Scientist: This site mixes exposed hydrocarbon with acidic and basic side chains, so a binder must cover greasy patches while accommodating charges. Our target is the molybdopterin synthase sulfur carrier subunit from Gemmatimonadota, and our binder is a nanobody, numbered sequentially.

Target: MLTSRLESAAIHVQLFARYADLLGAGSVELPAEGVATVGDVLARIRALPGGSDIGSGALVAVNLRQARPDQPVSPGDEVAVLPPLAGG

Starting nanobody: QVQLQESGGGLVQAGGSLRLSCAASERTDSLLLYGWFRQGPGKEREFAAAINWSDGSTYYADSVKGRFTISRDNDKNTVYLQMNSLKPDDTAVYYCAALDFVILELISDRRLYGYWGQGTQVTVSS

Backbone model:
Amino acid sequence: MLTSRLESAAIHVQLFARYADLLGAGSVELPAEGVATVGDVLARIRALPGGSDIGSGALVAVNLRQARPDQPVSPGDEVAVLPPLAGG
Amino acid sequence: QVQLQESGGGLVQAGGSLRLSCAASERTDSLLLYGWFRQGPGKEREFAAAINWSDGSTYYADSVKGRFTISRDNDKNTVYLQMNSLKPDDTAVYYCAALDFVILELISDRRLYGYWGQGTQVTVSS
Repeated sequence: MLTSRLESAAIHVQLFARYADLLGAGSVELPAEGVATVGDVLARIRALPGGSDIGSGALVAVNLRQARPDQPVSPGDEVAVLPPLAGG
Repeated sequence: QVQLQESGGGLVQAGGSLRLSCAASERTDSLLLYGWFRQGPGKEREFAAAINWSDGSTYYADSVKGRFTISRDNDKNTVYLQMNSLKPDDTAVYYCAALDFVILELISDRRLYGYWGQGTQVTVSS
């Protein structure tokens, strides 16, 4: 039973704290085309209007676990981009 | 390179209906949001409607809500705008546009759309 409709898959990204302020929104949808890893998500977010001020210290969580840049992402994942923790 | 081509414009009497089409020259999974903007005589180009290709969600300007319906046909890479109960104030050039991201707060901002059609004229006579 093949579906006959075309689908454009999207990666849903939540933005927190000052990153939401920079983009003017708490969330963004990115096309899954060309976005295979956490690193790809960060590159696309930084390319959005206001996103160039998201620095190298940005943290990414995938499904509530901190993720490395090479970790895969897929549609349906909960992806969050957060500023680094203060005080370290 | 994706090109957008509108069709279906024309002259119609007030109260009438018209359906616009926007065909994309090729399928691309990178375009998520398709929208219709319009520019009436002496006015700035304004948002009318949009559809999120990934989930089918639709959005409308208050001025057209209840009268216009945006839809899609995935097999034809085509977006439609069904315009009912047309008024002389709906007279405008209608433009198809597309985006490769979705930020709901910004869907009406024409400056963010990266792909545009050439426009199709709709004229509503009284």

Colleague: Every structure and outcome here is computed, with no binding measured. Replacements always refer to the nanobody.

Scientist: Explain what L32V, E105V and L112F do to binding.

Colleague: They are predicted to impair it severely, leaving no reliable pose. In CDR1, L32 rested against target E29, L30 and P31; in CDR3, E105 met target A25 and L112 grazed P49. Valine may be too short at 32, though nothing isolates it.

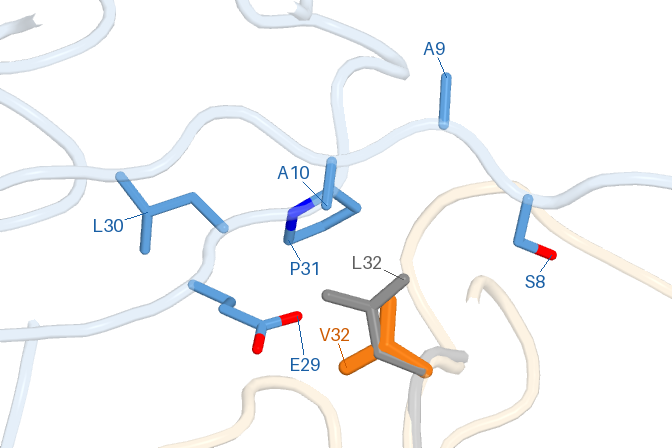
L32V on the earlier pose near target E29, L30 and P31, with the old side chain gray, the new orange and the target blue. The close-ups each come from a single predicted structure, whose polar contacts are dashed; some don't hold up in repeat predictions, and the text doesn't count them.

Scientist: After F101I, V102Y and I103F, does the nanobody bind more or less avidly?

Colleague: Far less, the model suggests, with no dependable placement. This CDR3 stretch covered target V28 and L48, and V102 hydrogen-bonded backbone to backbone with target E29. Reshaping it may spoil that strand pairing.

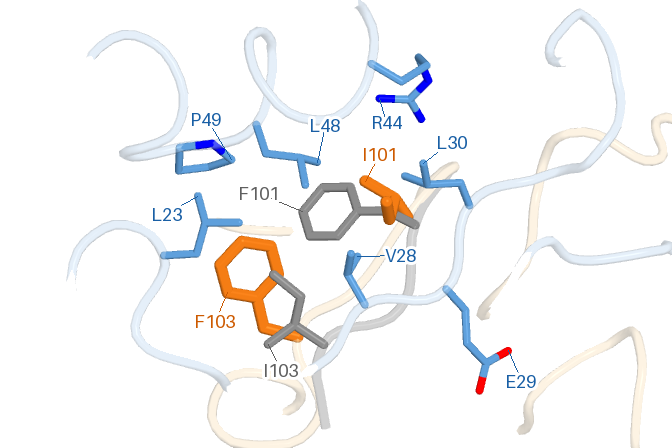
I103F and F101I on the earlier pose near target V28 and L48.

Scientist: Could D29L weaken the interaction?

Colleague: Unlikely; it should strengthen it. The CDR1 aspartate sat near target E33, another negative charge. Leucine lies against that glutamate and makes a backbone hydrogen bond to target S8, while nanobody S30 and W53 gain contacts with target P31 and S8. Relieving repulsion probably helps. This becomes the working design.

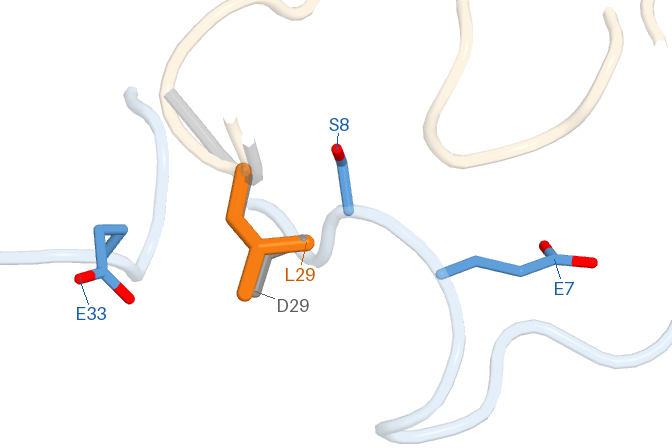
D29L beside target E7, S8 and E33.

Scientist: Do N52D, D100E and F101Y strengthen or weaken the complex?

Colleague: They weaken it greatly in the prediction, and the pose becomes uncertain. N52, in CDR2, hydrogen-bonded to target E29, which aspartate could repel. D100 held target R44 by a salt bridge and a backbone hydrogen bond, a geometry glutamate might overshoot. F101's share is unclear.

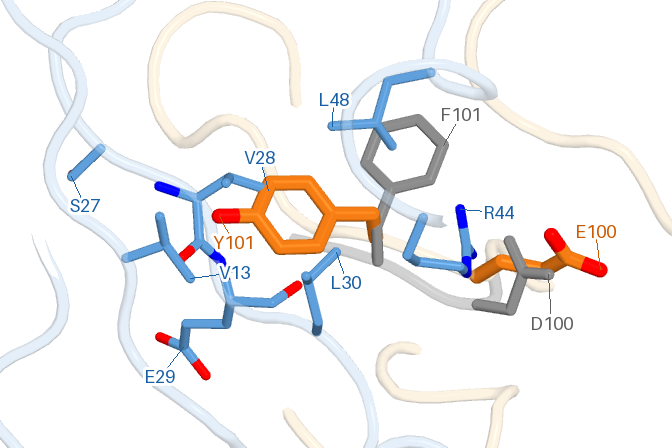
F101Y and D100E on the earlier pose near target V28, R44 and L48.

Scientist: Explain the effect of L29D, L99S, I107L and D109G.

Colleague: Predicted binding suffers badly, with no trustworthy pose. Aspartate would restore the like charge near target E33. The other positions, all in CDR3, had no lasting target contact, but could influence loop shape.

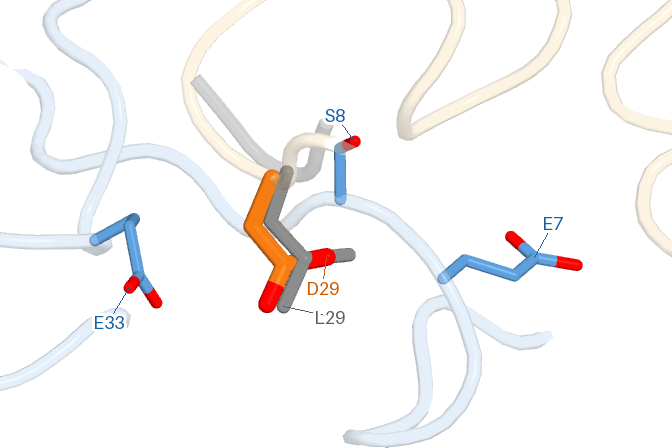
L29D on the earlier pose near target S8 and E33.

Scientist: After L112S, is binding more or less avid?

Colleague: Apparently neither; predicted binding looks unchanged. Serine gives up leucine's contact with target P49, which therefore seems dispensable. The working design keeps leucine.

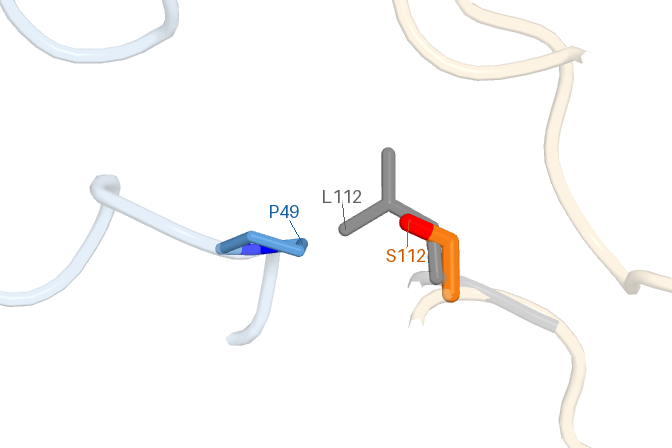
L112S near target P49.

Scientist: Could S54L, D55V, I103N and L106I weaken the interaction?

Colleague: Yes, a large loss is predicted, with no convincing pose. S54 skirted the target's E7–A10 stretch, D55 lay near target E29, and L106 brushed target L23. I103 covered target V28, a hydrocarbon that polar asparagine suits poorly, though blame may be shared.

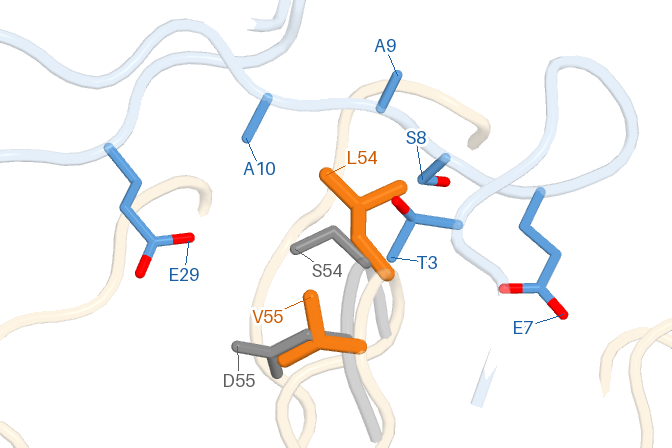
S54L and D55V on the earlier pose near target S8 and E29.

Scientist: Does L29Y strengthen or weaken the complex?

Colleague: Neither, by the prediction. Tyrosine loses the backbone bond to target S8 but spreads across L6, E7 and E33, while nanobody L32 reaches target S8. This spot apparently has room for a ring. The working design stands.

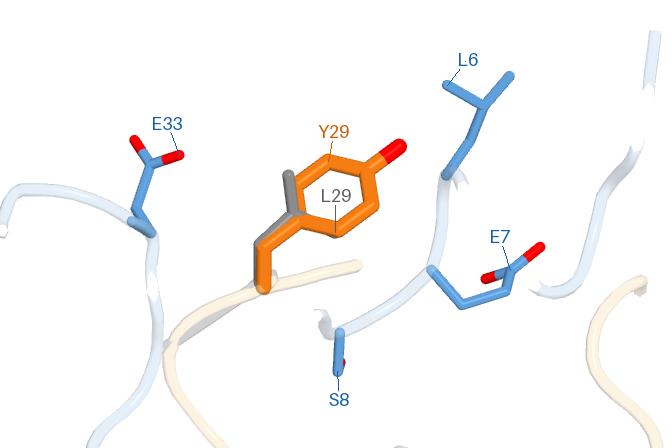
L29Y beside target L6, E7 and E33.

Scientist: Explain what L32H, S54T and L106I do.

Colleague: They should impair binding sharply; no pose is credible. L32 nestled among target A10, E29, L30 and P31, where a polar ring may fit badly. S54 and L106 made only glancing contacts, but their replacements could contribute.

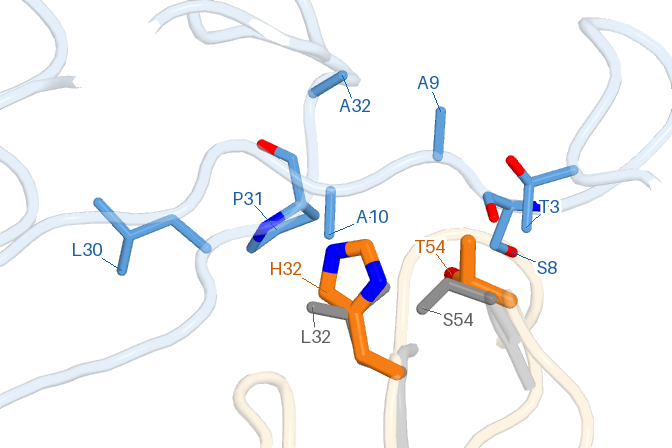
L32H and S54T on the earlier pose near target A10, L30 and P31.

Scientist: After L32F, D100H and F101I, is binding more or less avid?

Colleague: Much less, it seems; the model cannot settle on a pose. Histidine removes the negative partner of target R44, isoleucine removes the ring against target V28, L48 and P49, and position 32 grows. Any could be responsible.

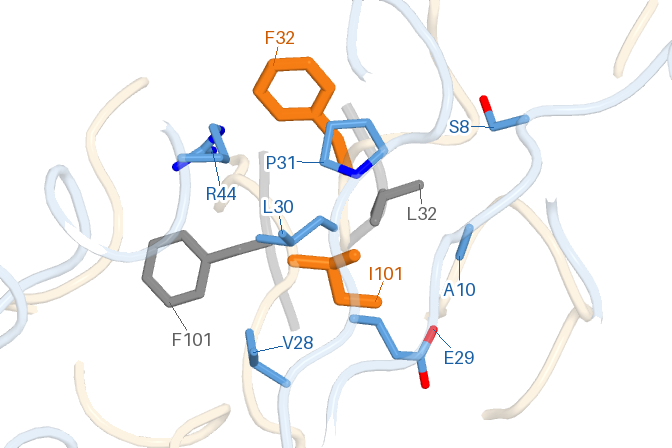
F101I and L32F on the earlier pose near target V28, P31 and R44.

Scientist: Could L32F alone weaken the interaction?

Colleague: Yes, drastically in the prediction, again leaving no reliable pose. Phenylalanine is hydrophobic like leucine, so the space by target A10, L30 and P31 probably selects for shape. This replacement could account for the previous round by itself.

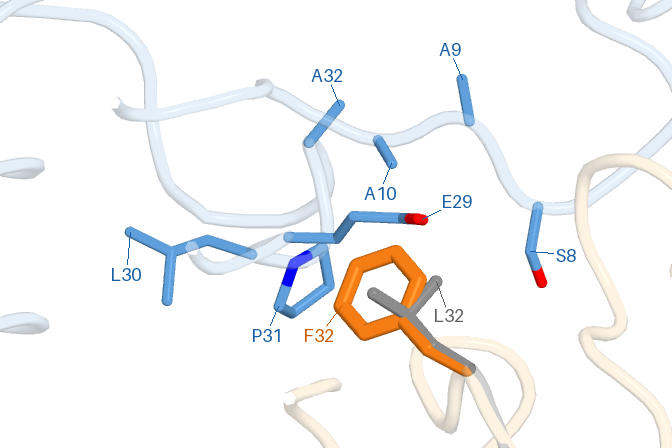
L32F on the earlier pose near target A10, L30 and P31.

Scientist: Do L29D, L99A and S108R strengthen or weaken the complex?

Colleague: They are predicted to weaken it greatly. Aspartate touches target E33, charge against like charge. Nanobody W53 and L112 lose target S8 and P49, although I103 gains A25. Positions 99 and 108 have no stable target contact either way, making repulsion the likeliest explanation.

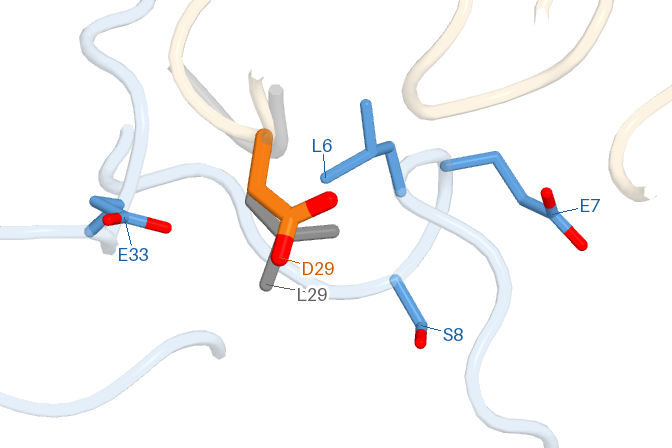
L29D beside target S8 and E33.

Scientist: Explain the effect of L29I.

Colleague: It impairs predicted binding. Isoleucine keeps neither leucine's contact with target E33 nor the backbone bond to S8, and nanobody W53 loses S8 too. Since leucine and tyrosine both fit, branching next to the backbone may be the problem.

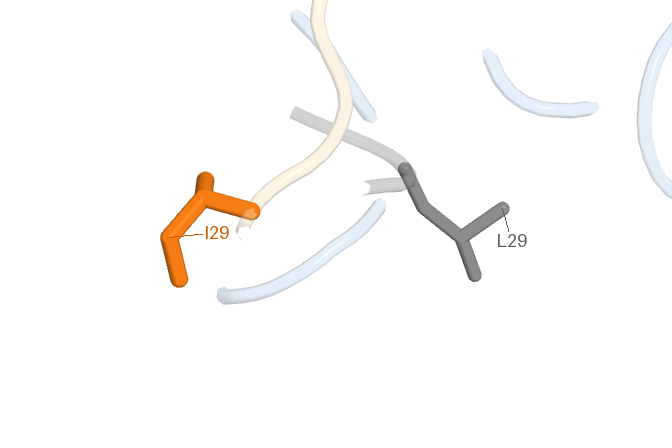
L29I, with the old nanobody laid onto the new pose and no target residue close enough to draw.

Scientist: After S30R, F101Y and L112S, is binding more or less avid?

Colleague: More avid, the model indicates, and all three enter the working design. Position 30 moves from target P31 to E33, where arginine's positive charge suits the acid, though no salt bridge is evident. Tyrosine retains target V28 and L48; positions 101 and 112 both release P49. L112S alone was neutral, so the gain probably involves the other two.

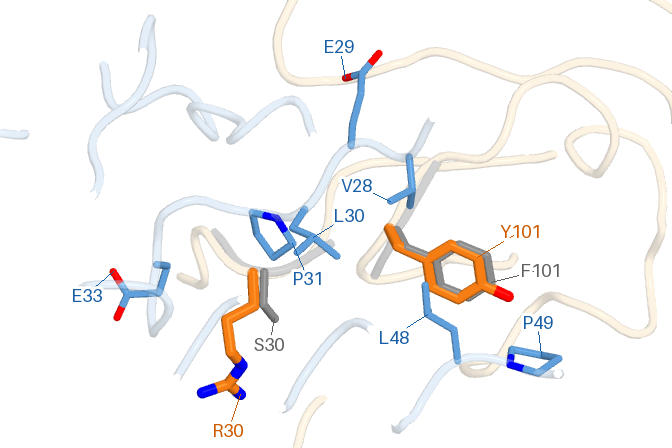
F101Y and S30R near target V28, E33 and L48.

Scientist: Could S108R weaken the interaction?

Colleague: Unlikely; it should stay similar. Neither serine nor arginine holds on to the target from this CDR3 position, so the charge seems to find no partner. Serine stays.

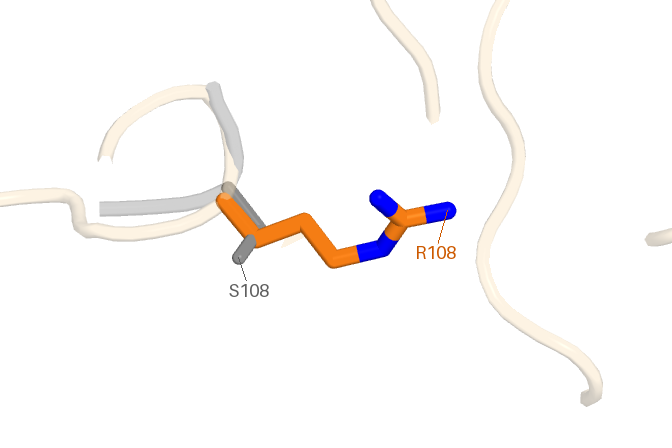
S108R, with no target residue close enough to draw.

Scientist: Do R30K, L32Q and V102N strengthen or weaken the complex?

Colleague: They weaken it severely in the model, leaving placement uncertain. Lysine preserves the charge that lay by target E33. However, L32 and V102 both leaned on target E29, and swapping their hydrocarbon for polar amides plausibly undermines that fit.

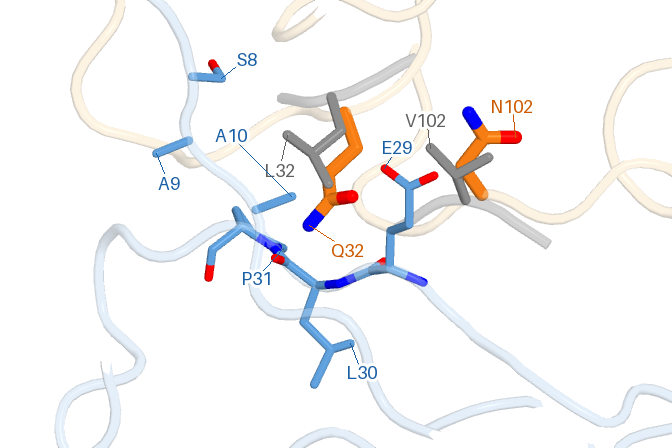
L32Q and V102N on the earlier pose near target E29, L30 and P31.

Scientist: Explain what D55S, L99S, L104E and I107L do.

Colleague: They enhance predicted binding, and all join the working design. Serine removes a negative charge near target E29 without making a lasting contact. That relief is a plausible cause, but isn't isolated. The other positions have no persistent target contact before or after, so contacts cannot explain their part.

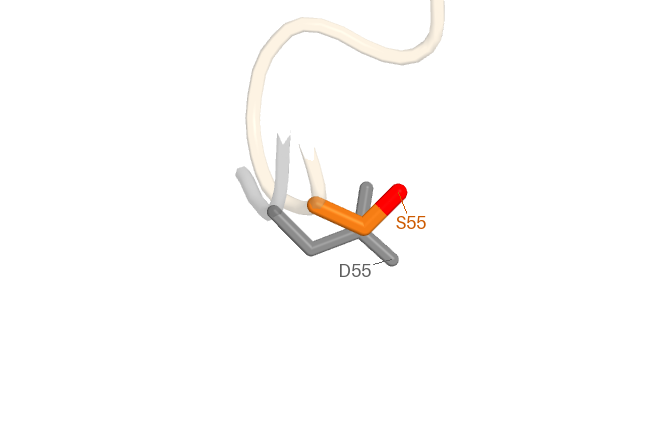
D55S, with no target residue close enough to draw.

Scientist: After N52Y, D100E and I103R, is binding more or less avid?

Colleague: Far less, by the prediction, with no dependable pose. Bulky tyrosine replaces the amide bonded to target E29, glutamate lengthens the partner of target R44, and arginine puts charge where isoleucine covered target V28. Their effects cannot be separated.

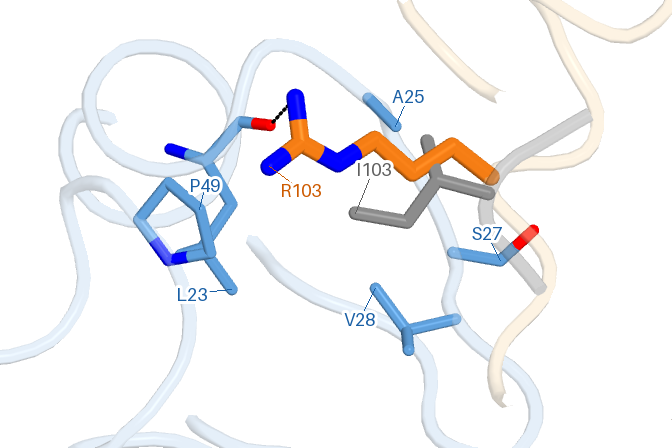
I103R near target A25, S27 and V28.

Scientist: Which design comes out best?

Colleague: The one carrying D29L, S30R, D55S, L99S, F101Y, L104E, I107L and L112S. It is predicted to bind far better than the start, with a confidently modelled interface.

Final nanobody: QVQLQESGGGLVQAGGSLRLSCAASERTLRLLLYGWFRQGPGKEREFAAAINWSSGSTYYADSVKGRFTISRDNDKNTVYLQMNSLKPDDTAVYYCAASDYVIEELLSDRRSYGYWGQGTQVTVSS

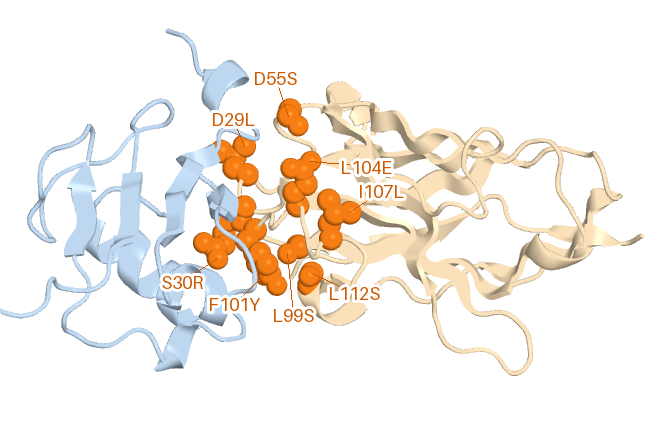
The final complex, with the target pale blue, the nanobody pale orange and changed side chains as orange spheres.

Scientist: What does this target want from a binder?

Colleague: The predictions favor close packing along its V28–P31 strand. That means leucine at nanobody position 32, an aromatic ring at 101 against target V28 and L48, V102 pairing its backbone with target E29, and hydrophobic I103 over V28. They also favor keeping the amide of N52 for target E29 and the acid of D100 for target R44, although among all these only position 32 was varied alone.

Near target E33, they favor leucine or tyrosine at nanobody position 29 and, less certainly, arginine at 30. Avoid isoleucine at 29, phenylalanine at 32, and acids facing target E33 or, probably, E29.